The target was an MPN domain-containing protein from Flavobacteriaceae.

Target sequence: MKRIATFRDYLGELTVTYKRTEKFIKKIGSSQDAAEFMRPYFEQCMDHQEEFKVLHLNNSNQVVNIHHVSSGSDVGTVVDVKAVVRNILHINTKSAILIHNHPSGGTKFSQSDIDLTRKIKEACLLFDIVVLDSLIITRETYRSMADEGVI

Starting minibinder sequence: DRMYYLRGNLPEVIKAIADILRAEFKENGQDLESAEKIIKIIKDILEKFKGENVAIEFEYTFPDGDTVTIKVR

Predicted starting complex, target first:
């Protein structure tokens, strides 16, 4: 809770506090929205190592969770698909966006990126959970598998 | 030491807060002009947060230490 004000006079004291209800503060309407929202979470790793994260959304496309799945070397990371799906089910997530960075600054989707995305997408769909997109983020730009028709 | 939980559109919440504070100030032997000052402060704060996803708590402590807490969602 953040304190806004305290008002005092001879008759008493009013204290006002508030707390943001964090689970519905950001709505994702595009791949660009998702990339810009997620970019700060990659700041520490952007140029040094590959990290893989999952953005969890509710039925109104509002952010409800960010799951850090793995860290790897500057040339890749291993993603545990079971852990990804377990967390999505635990949070009761309705849809998800996959995100990883390329320390090199390249934005090409590898075949392993595509295969991983399809595997996660197929697994989630069994539970009526939609994987909306998979993004590569670099310091300069991003690329979306959905925008390019790859998934 | 009374606690009120309010939820609704802004005009209804403001009306409820005003009714609560007028009654509580009267019960504590305080004049209604003082209640109106506090009500105006609360109204201005609620209007500042209009449309935002916040939970706000107003706690008023009377000179004798008795408190009224109003939680707005």
């Amino acid at each position: 809770m953040k304190r806004i004000a305290t008002f005092r006079d001879y008759l008493g004291e009013l204290t006002v506090t508030y707390k943001r209800t964090e689970k519905f503060i950001k709505k994702i309407g595009s791949s660009q929205d998702a990339a810009e929202f997620m970019r700060p979470y990659f700041e520490q790793c952007m140029d040094h190592q590959e990290e893989f994260k999952v953005l969890h959304l509710n039925n109104s496309n509002q952010v409800v969770n960010i799951h850090h799945v793995s860290s790897g070397s500057d040339v890749g990371t291993v993603v545990d698909v079971k852990a990804v799906v377990r967390n999505i089910l635990h949070i009761n997530t309705k849809s998800a966006i996959l995100i990883h960075n390329h320390p090199s600054g390249g934005t090409k989707f590898s075949q392993s990126d595509i295969d991983l995305t399809r595997k996660i997408k197929e697994a989630c769909l069994l539970f009526d959970i939609v994987v909306l997109d998979s993004l590569i983020i670099t310091r300069e730009t991003y690329r979306s598998m959905a925008d390019e028709g790859v998934i | 030491d009374r606690m009120y939980y309010l939820r609704g559109n802004l005009p209804e919440v403001i009306k409820a807060i005003a009714d609560i504070l007028r009654a509580e100030f009267k019960e504590n032997g305080q004049d209604l002009e003082s209640a109106e000052k506090i009500i105006k402060i609360i109204k201005d704060i609620l209007e500042k947060f209009k449309g935002e996803n916040v939970a706000i708590e107003f706690e008023y402590t009377f000179p004798d230490g008795d408190t009224v807490t109003i939680k707005v969602r």

All structures and binding outcomes described here were predicted by computation, and none was measured.

The first step made the binder edits Arg7→Phe and Asp19→Asn, and predicted binding improved. Arg7, in the first strand, had made no steady contact with the target. Phe7 lay against target Phe24, Val63, Val64 and Ile66, a hydrophobic patch suited to an aromatic ring, and formed a backbone hydrogen bond with Val64. Binder Tyr5 and Leu6 also engaged, reaching target Ile66 and Asn65, respectively. In the first helix, where Asp19 had lacked a stable partner, Asn19 touched target His90 and hydrogen-bonded to its backbone. Both edits were carried forward, their separate contributions unresolved.

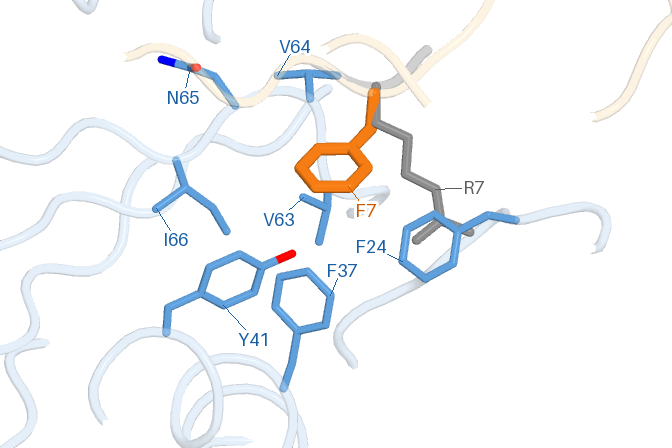
Arg7→Phe near target Phe24, Val63, Val64 and Ile66, with the old binder laid onto the new pose, the old side chain gray, the new one orange and target residues blue. In every panel, a dashed line is a polar contact in that particular model; the text goes by what most predictions agree on, which may be fewer bonds.

Step 2 combined Ala55→Leu and Glu59→Lys, leaving predicted affinity essentially unchanged from the best design so far. Both positions lay in the binder's second strand and kept their backbone hydrogen bonds, to target Lys19 and Thr15, respectively. Leu55 added side-chain contact with Lys19, to no evident benefit. Main-chain pairing probably explained why even a charge reversal was tolerated. Neither edit was kept.

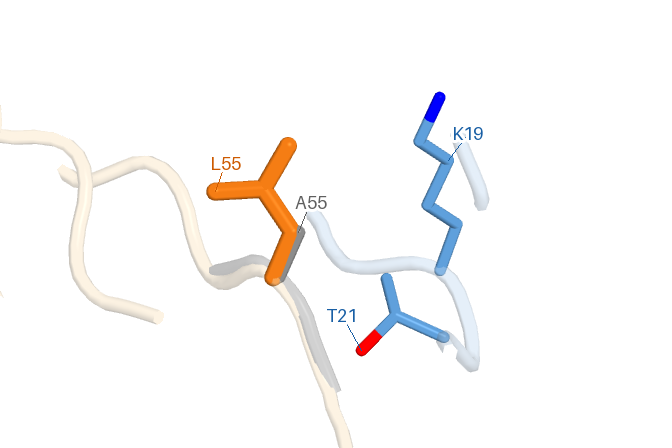
Ala55→Leu beside target Lys19 and Thr21.

In step 3, Ala23→Phe was paired with Glu59→Lys, and the modelled interaction became stronger. Ala23, in the first helix, had touched only target His90, while the larger ring reached Arg86 as well, although binder Ile20 lost contact with target Ile91. Lys59 preserved the backbone bond to target Thr15. Since Lys59 had also appeared in the neutral second step, Phe23 was the likelier contributor, perhaps because a ring can lie along arginine and histidine side chains. This variant became the best design so far.

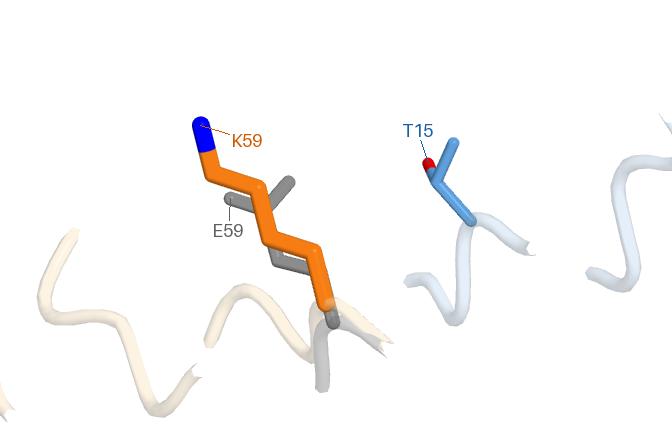
Glu59→Lys beside target Thr15.

Step 4 introduced Ala16→Gln, Ser34→Val and Ile56→Thr, and predicted affinity fell sharply. Gln16 retained alanine's contact with target Ile91. Val34, in the second helix, gained one with target Tyr10, and Thr56 met target Tyr18, which Ile56 had only grazed. However, binder Phe23 lost target His90, and binder Val54 shifted from target Arg20 to Tyr18. Placing polar groups at two nonpolar positions may have disturbed the packing, but the contacts singled out no cause. The edits were discarded.

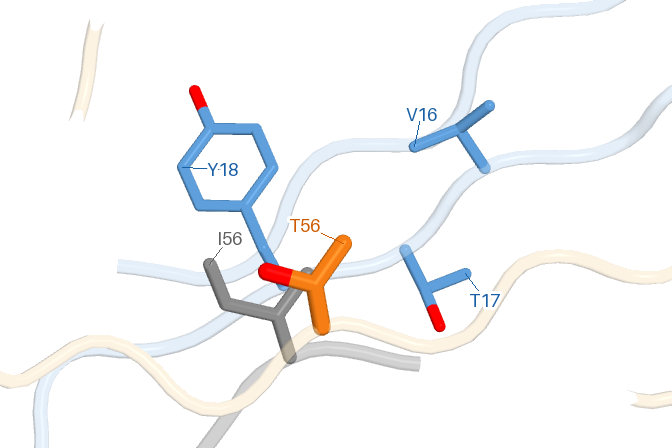
Ile56→Thr near target Val16, Thr17 and Tyr18.

With Ile41→Phe and Arg73→Val in step 5, predicted binding was greatly reduced. Ile41, in the second helix, had rested against target Phe7, and the replacement ring also reached target Ala5 and Leu14. At the binder's C-terminus, Val73 touched target Phe24 as arginine had. These contacts did not explain the decline, although the ring may have been too bulky for the space between helix and target. Neither edit was retained.

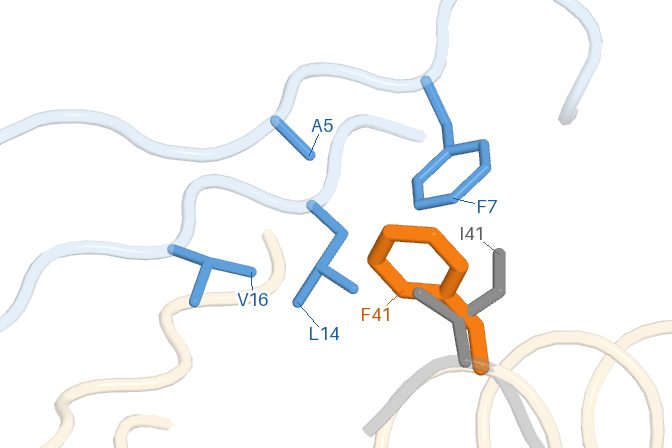
Ile41→Phe among target Ala5, Phe7, Leu14 and Val16.

Step 6 brought together Ile38→Met, Asn53→Val and Phe58→Arg, and the modelled interaction became far weaker. The variant could not be placed reliably on the target, so its contacts were unknown. Previously, Ile38 had lightly touched target Leu14, the loop residue Asn53 had made a backbone bond with target Thr21 and contacted Glu22 and Lys23, and Phe58 had covered target Val16. A charge at that last, hydrophobic site was a plausible but unproven cause. All three edits were dropped.

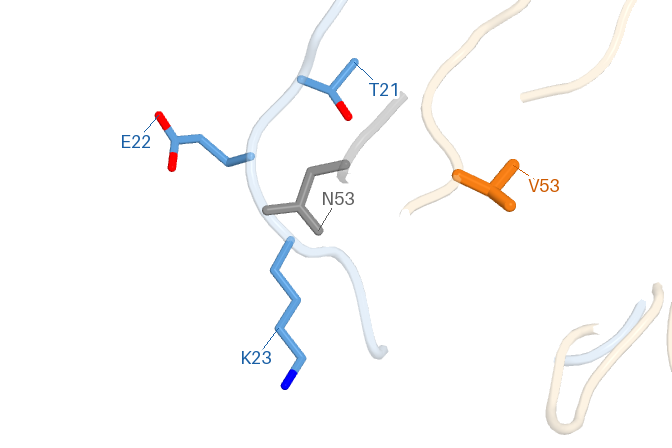
Asn53→Val near target Thr21, Glu22 and Lys23, with the variant laid onto the earlier design's pose.

Ile45→Phe, Glu57→Phe and Arg73→Val made up step 7, which lowered predicted affinity substantially. Ile45, in the second helix, had contacted target Val16, and Phe45 extended to target Ala5 and Phe7 as well. Phe57 kept the backbone bond to target Thr17, while Val73 let go of target Phe24. As in step 5, a bulkier helix residue touched more of the target in a poorer design. Both variants also contained Val73, however, so crowding remained only one possible explanation. The variant was set aside.

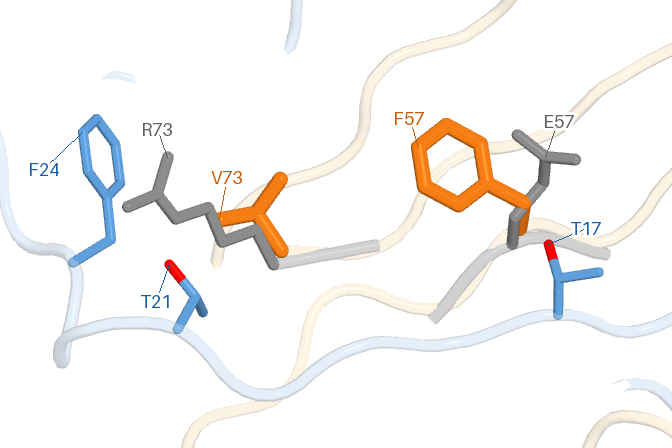
Glu57→Phe and Arg73→Val with target Thr17, Thr21 and Phe24.

Step 8 tested Leu6→Lys, Phe23→Met and Phe58→Tyr, and predicted binding was much reduced. No dependable bound arrangement emerged. The edits replaced the leucine beside target Asn65, the ring against target Arg86 and His90, and the ring over target Val16. Both replacements of Phe58, arginine earlier and tyrosine here, added polarity, consistent with a need for a nonpolar group there, though neither was tested alone. The best design so far remained that of step 3.

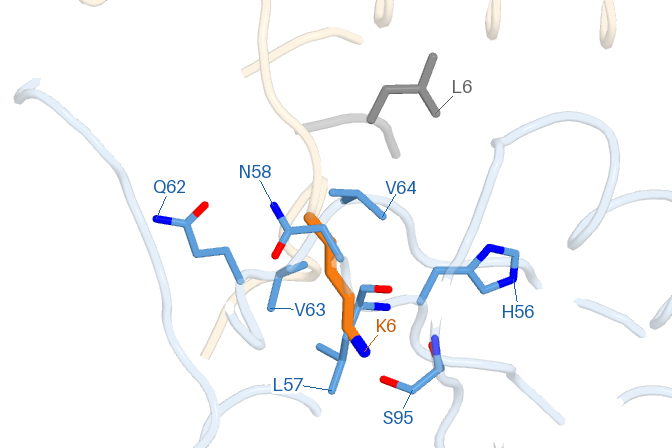
Leu6→Lys near target His56, Leu57, Val63 and Val64, with the variant laid onto the earlier design's pose.

For step 9, the edits were Gln30→Leu, Ala55→Leu and Arg73→Gln, and the modelled interaction stayed about as strong. Leu30 gave a previously unengaged loop position a hydrophobic contact with target Leu11. Leu55 again added contact with target Lys19 while keeping its backbone bond, and Gln73 maintained arginine's contact with target Phe24. The extra nonpolar contacts apparently counted for little, and the edits were not adopted.

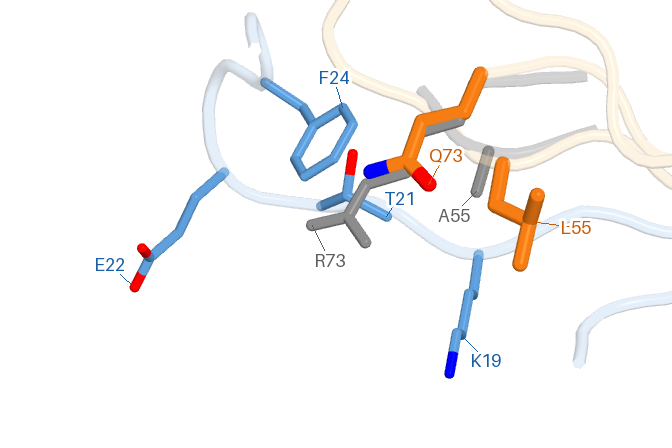
Ala55→Leu and Arg73→Gln near target Lys19, Thr21, Glu22 and Phe24.

Step 10 applied Met3→Glu, Tyr4→Asn and Ala55→Leu, and predicted affinity rose markedly. In the first strand, Met3 had only brushed target Ile66 and His68, and Tyr4 target Ile66 and Asn87. Glu3 now lay against His68 and paired with its backbone, while Asn4 hydrogen-bonded to target Asn65 and Asn87, polar partners well matched to a small amide. Binder Tyr5 gained a hydrogen bond to target Asn65 but lost its packing with Ile66. Binder Arg73 reached target Thr21, and binder Ile42 lost target Leu14.

Leu55 contacted target Lys19 just as it had in two neutral variants, so the gain probably came from closer pairing of the first strand through position 3, position 4 or both. All three edits were carried forward.

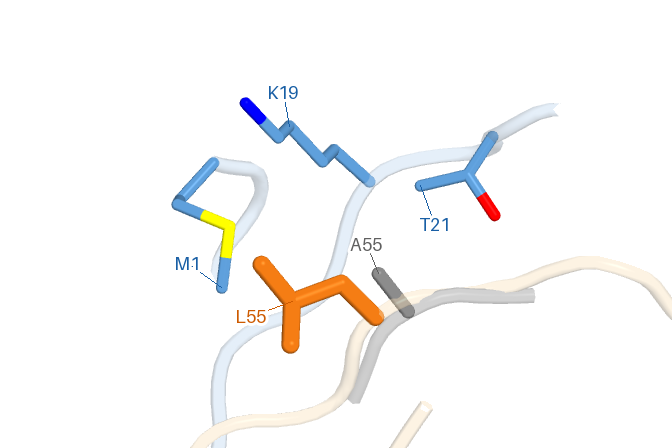
Ala55→Leu with target Met1, Lys19 and Thr21.

In step 11, Phe23→Ile, Ile41→Tyr and Tyr60→Glu weakened the modelled interaction. Tyr60, in the second strand, had spread across target Gly12, Glu13 and Leu14 and hydrogen-bonded to the backbone of Leu11 and Gly12. Glu60 lost those bonds and made only glancing contact, probably lacking the reach and flat surface of the ring. Tyr41, like Phe41 before it, extended beyond target Phe7 to Ala5 and Leu14, and may likewise have crowded the site. Ile23 touched target His90 as well as Arg86, and binder Glu27 gained a salt bridge with Arg86, but these additions did not compensate. The edits were rejected.

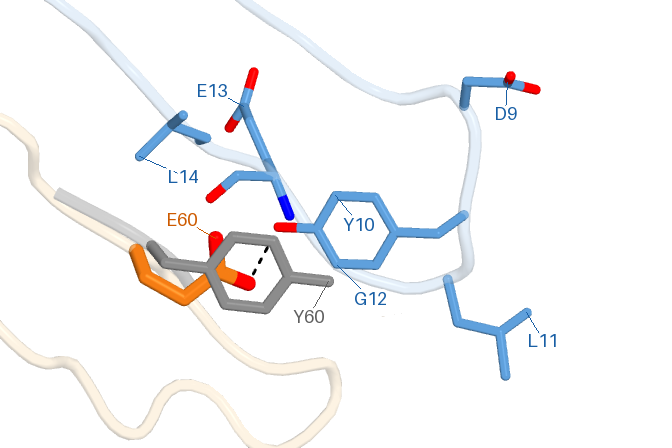
Tyr60→Glu beside the target segment from Asp9 to Leu14.

Step 12 comprised Glu3→Gln, Gln30→Ile and Arg73→Thr, with no appreciable change in predicted binding. Gln3 reproduced glutamate's packing and backbone bond with target His68, suggesting that the negative charge was dispensable. Ile30 scarcely reached target Leu11, which Gln30 had come to touch in the best design so far. Thr73 lost target Phe24 and kept only a faint contact with Thr21. Both loop positions therefore appeared secondary, and no edit was kept.

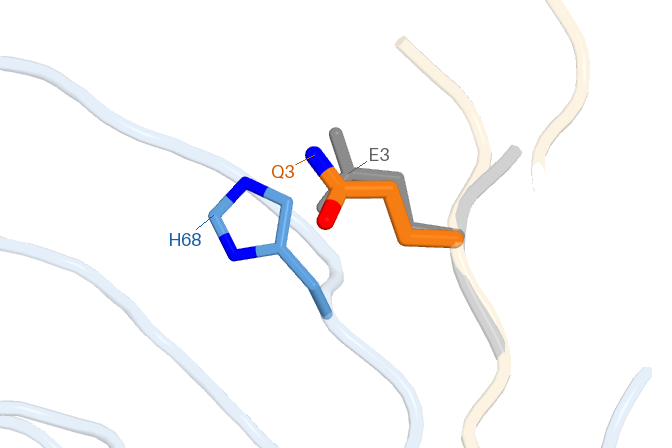
Glu3→Gln beside target His68.

Step 13 substituted Glu57→Pro and Lys59→Pro, and predicted affinity dropped steeply. The prediction gave no trustworthy position for the binder. The original residues had formed backbone bonds with target Thr17 and Thr15, respectively. Proline lacks the amide hydrogen needed for such pairing and tends to distort strands, so the edits probably broke up the shared sheet. They were not carried forward.

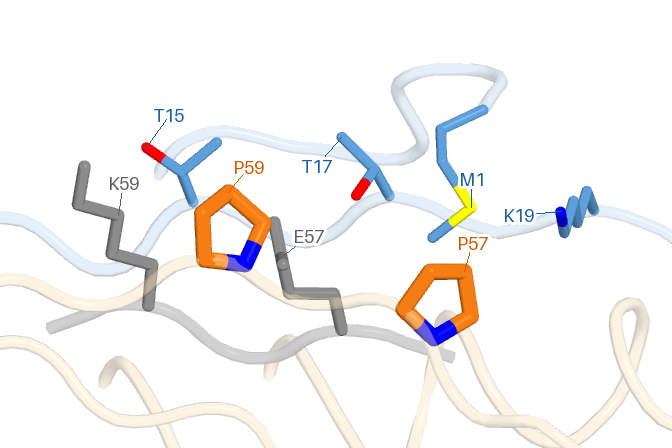
Glu57→Pro and Lys59→Pro near target Thr15, Thr17 and Lys19, with the variant laid onto the earlier design's pose.

After Asp1→Glu and Leu55→Glu in step 14, predicted binding was about the same. The N-terminal aspartate had skimmed target His67, His68, Ala83 and Arg86, and glutamate grazed only His68. Glu55 kept leucine's backbone bond and packing with target Lys19 but formed no salt bridge. The result supported the inference that position 55 contributed mainly through its backbone. The best design so far stood.

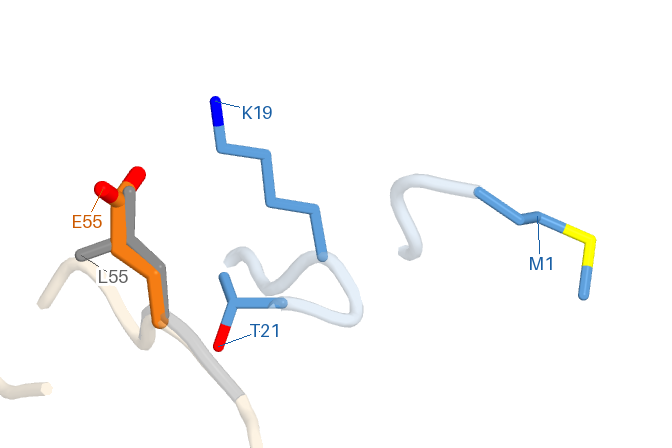
Leu55→Glu near target Met1, Lys19 and Thr21.

Step 15 made the edits Asn19→Asp and Arg73→Gln, and predicted affinity held roughly level. Restoring the original aspartate removed the hydrogen bond to the backbone of target His90, although the side chain still touched that residue. Binder Ala16 lost target Ile91, and Gln73 only loosely retained arginine's contacts with target Thr21 and Phe24. Tolerance of the reversion suggested, without isolating it, that binder Phe7 had supplied most of the gain in the first step. Neither edit was adopted.

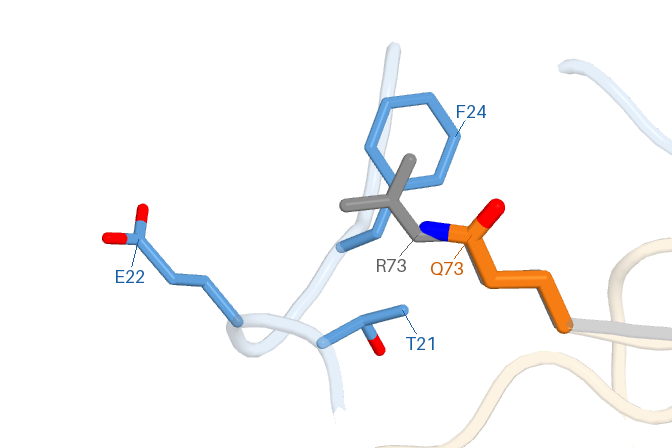
Arg73→Gln near target Thr21, Glu22 and Phe24.

Val54→Met and Glu57→His, in step 16, left the strength of the modelled interaction much as it was. Met54, in the second strand, kept valine's contacts with target Lys19 and Arg20 and added Tyr18, but lost a hydrogen bond to Thr21, changes that may have offset each other. His57 preserved the backbone bond to target Thr17. These edits were also left out.

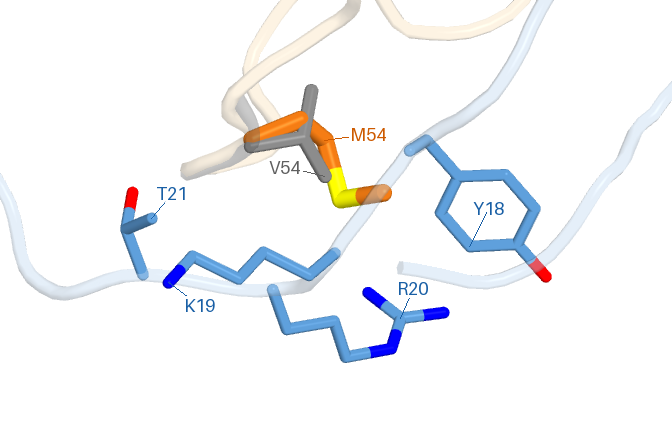
Val54→Met beside target Tyr18, Lys19, Arg20 and Thr21.

The best design overall came from step 10 and carried Met3→Glu, Tyr4→Asn, Arg7→Phe, Asp19→Asn, Ala23→Phe, Ala55→Leu and Glu59→Lys. Its interface was modelled with confidence, and its predicted binding was far stronger than that of the starting design.

Final minibinder sequence: DRENYLFGNLPEVIKAIANILRFEFKENGQDLESAEKIIKIIKDILEKFKGENVLIEFKYTFPDGDTVTIKVR

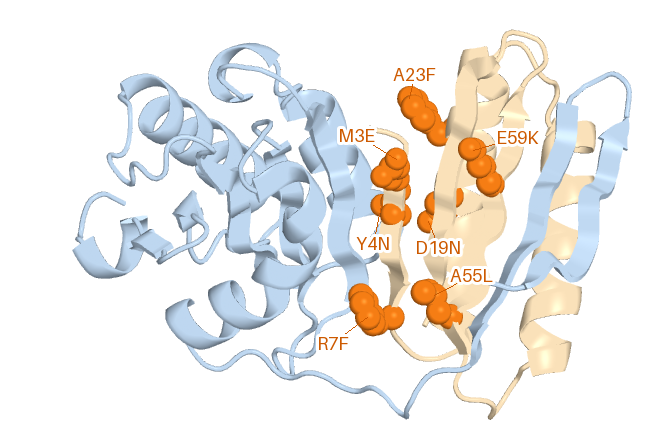
The whole final complex, with the target pale blue, the binder pale orange and side chains that differ from the start shown as orange spheres.

Overall, the predictions favored a binder that paired its backbone with two target strands. Along target Val64 to His68, they favored a hydrophobic ring at binder position 7, a small hydrogen-bonding amide at 4, and glutamate or glutamine at 3. Along target Glu13 to Thr21, binder positions 53, 55, 57, 59 and 61 supplied the pairing, and 55, 57 and 59 accepted varied side chains. The favored packing placed binder Phe58 on target Val16, Phe49 on target Ile4 and Tyr18, and Tyr60 across target Gly12 to Leu14, while binder Glu52 formed a salt bridge with target Arg20. From the helices, the preferred side chains were phenylalanine at 23, against target Arg86, and isoleucine at 41 and 45, against target Phe7 and Val16.

The predictions argued against prolines in the second strand and, less certainly because the edits came in groups, against aromatic bulk at 41 or 45, polar groups at 56 or 58, glutamate at 60 and valine at 73. Additional contacts alone did not reliably raise predicted affinity.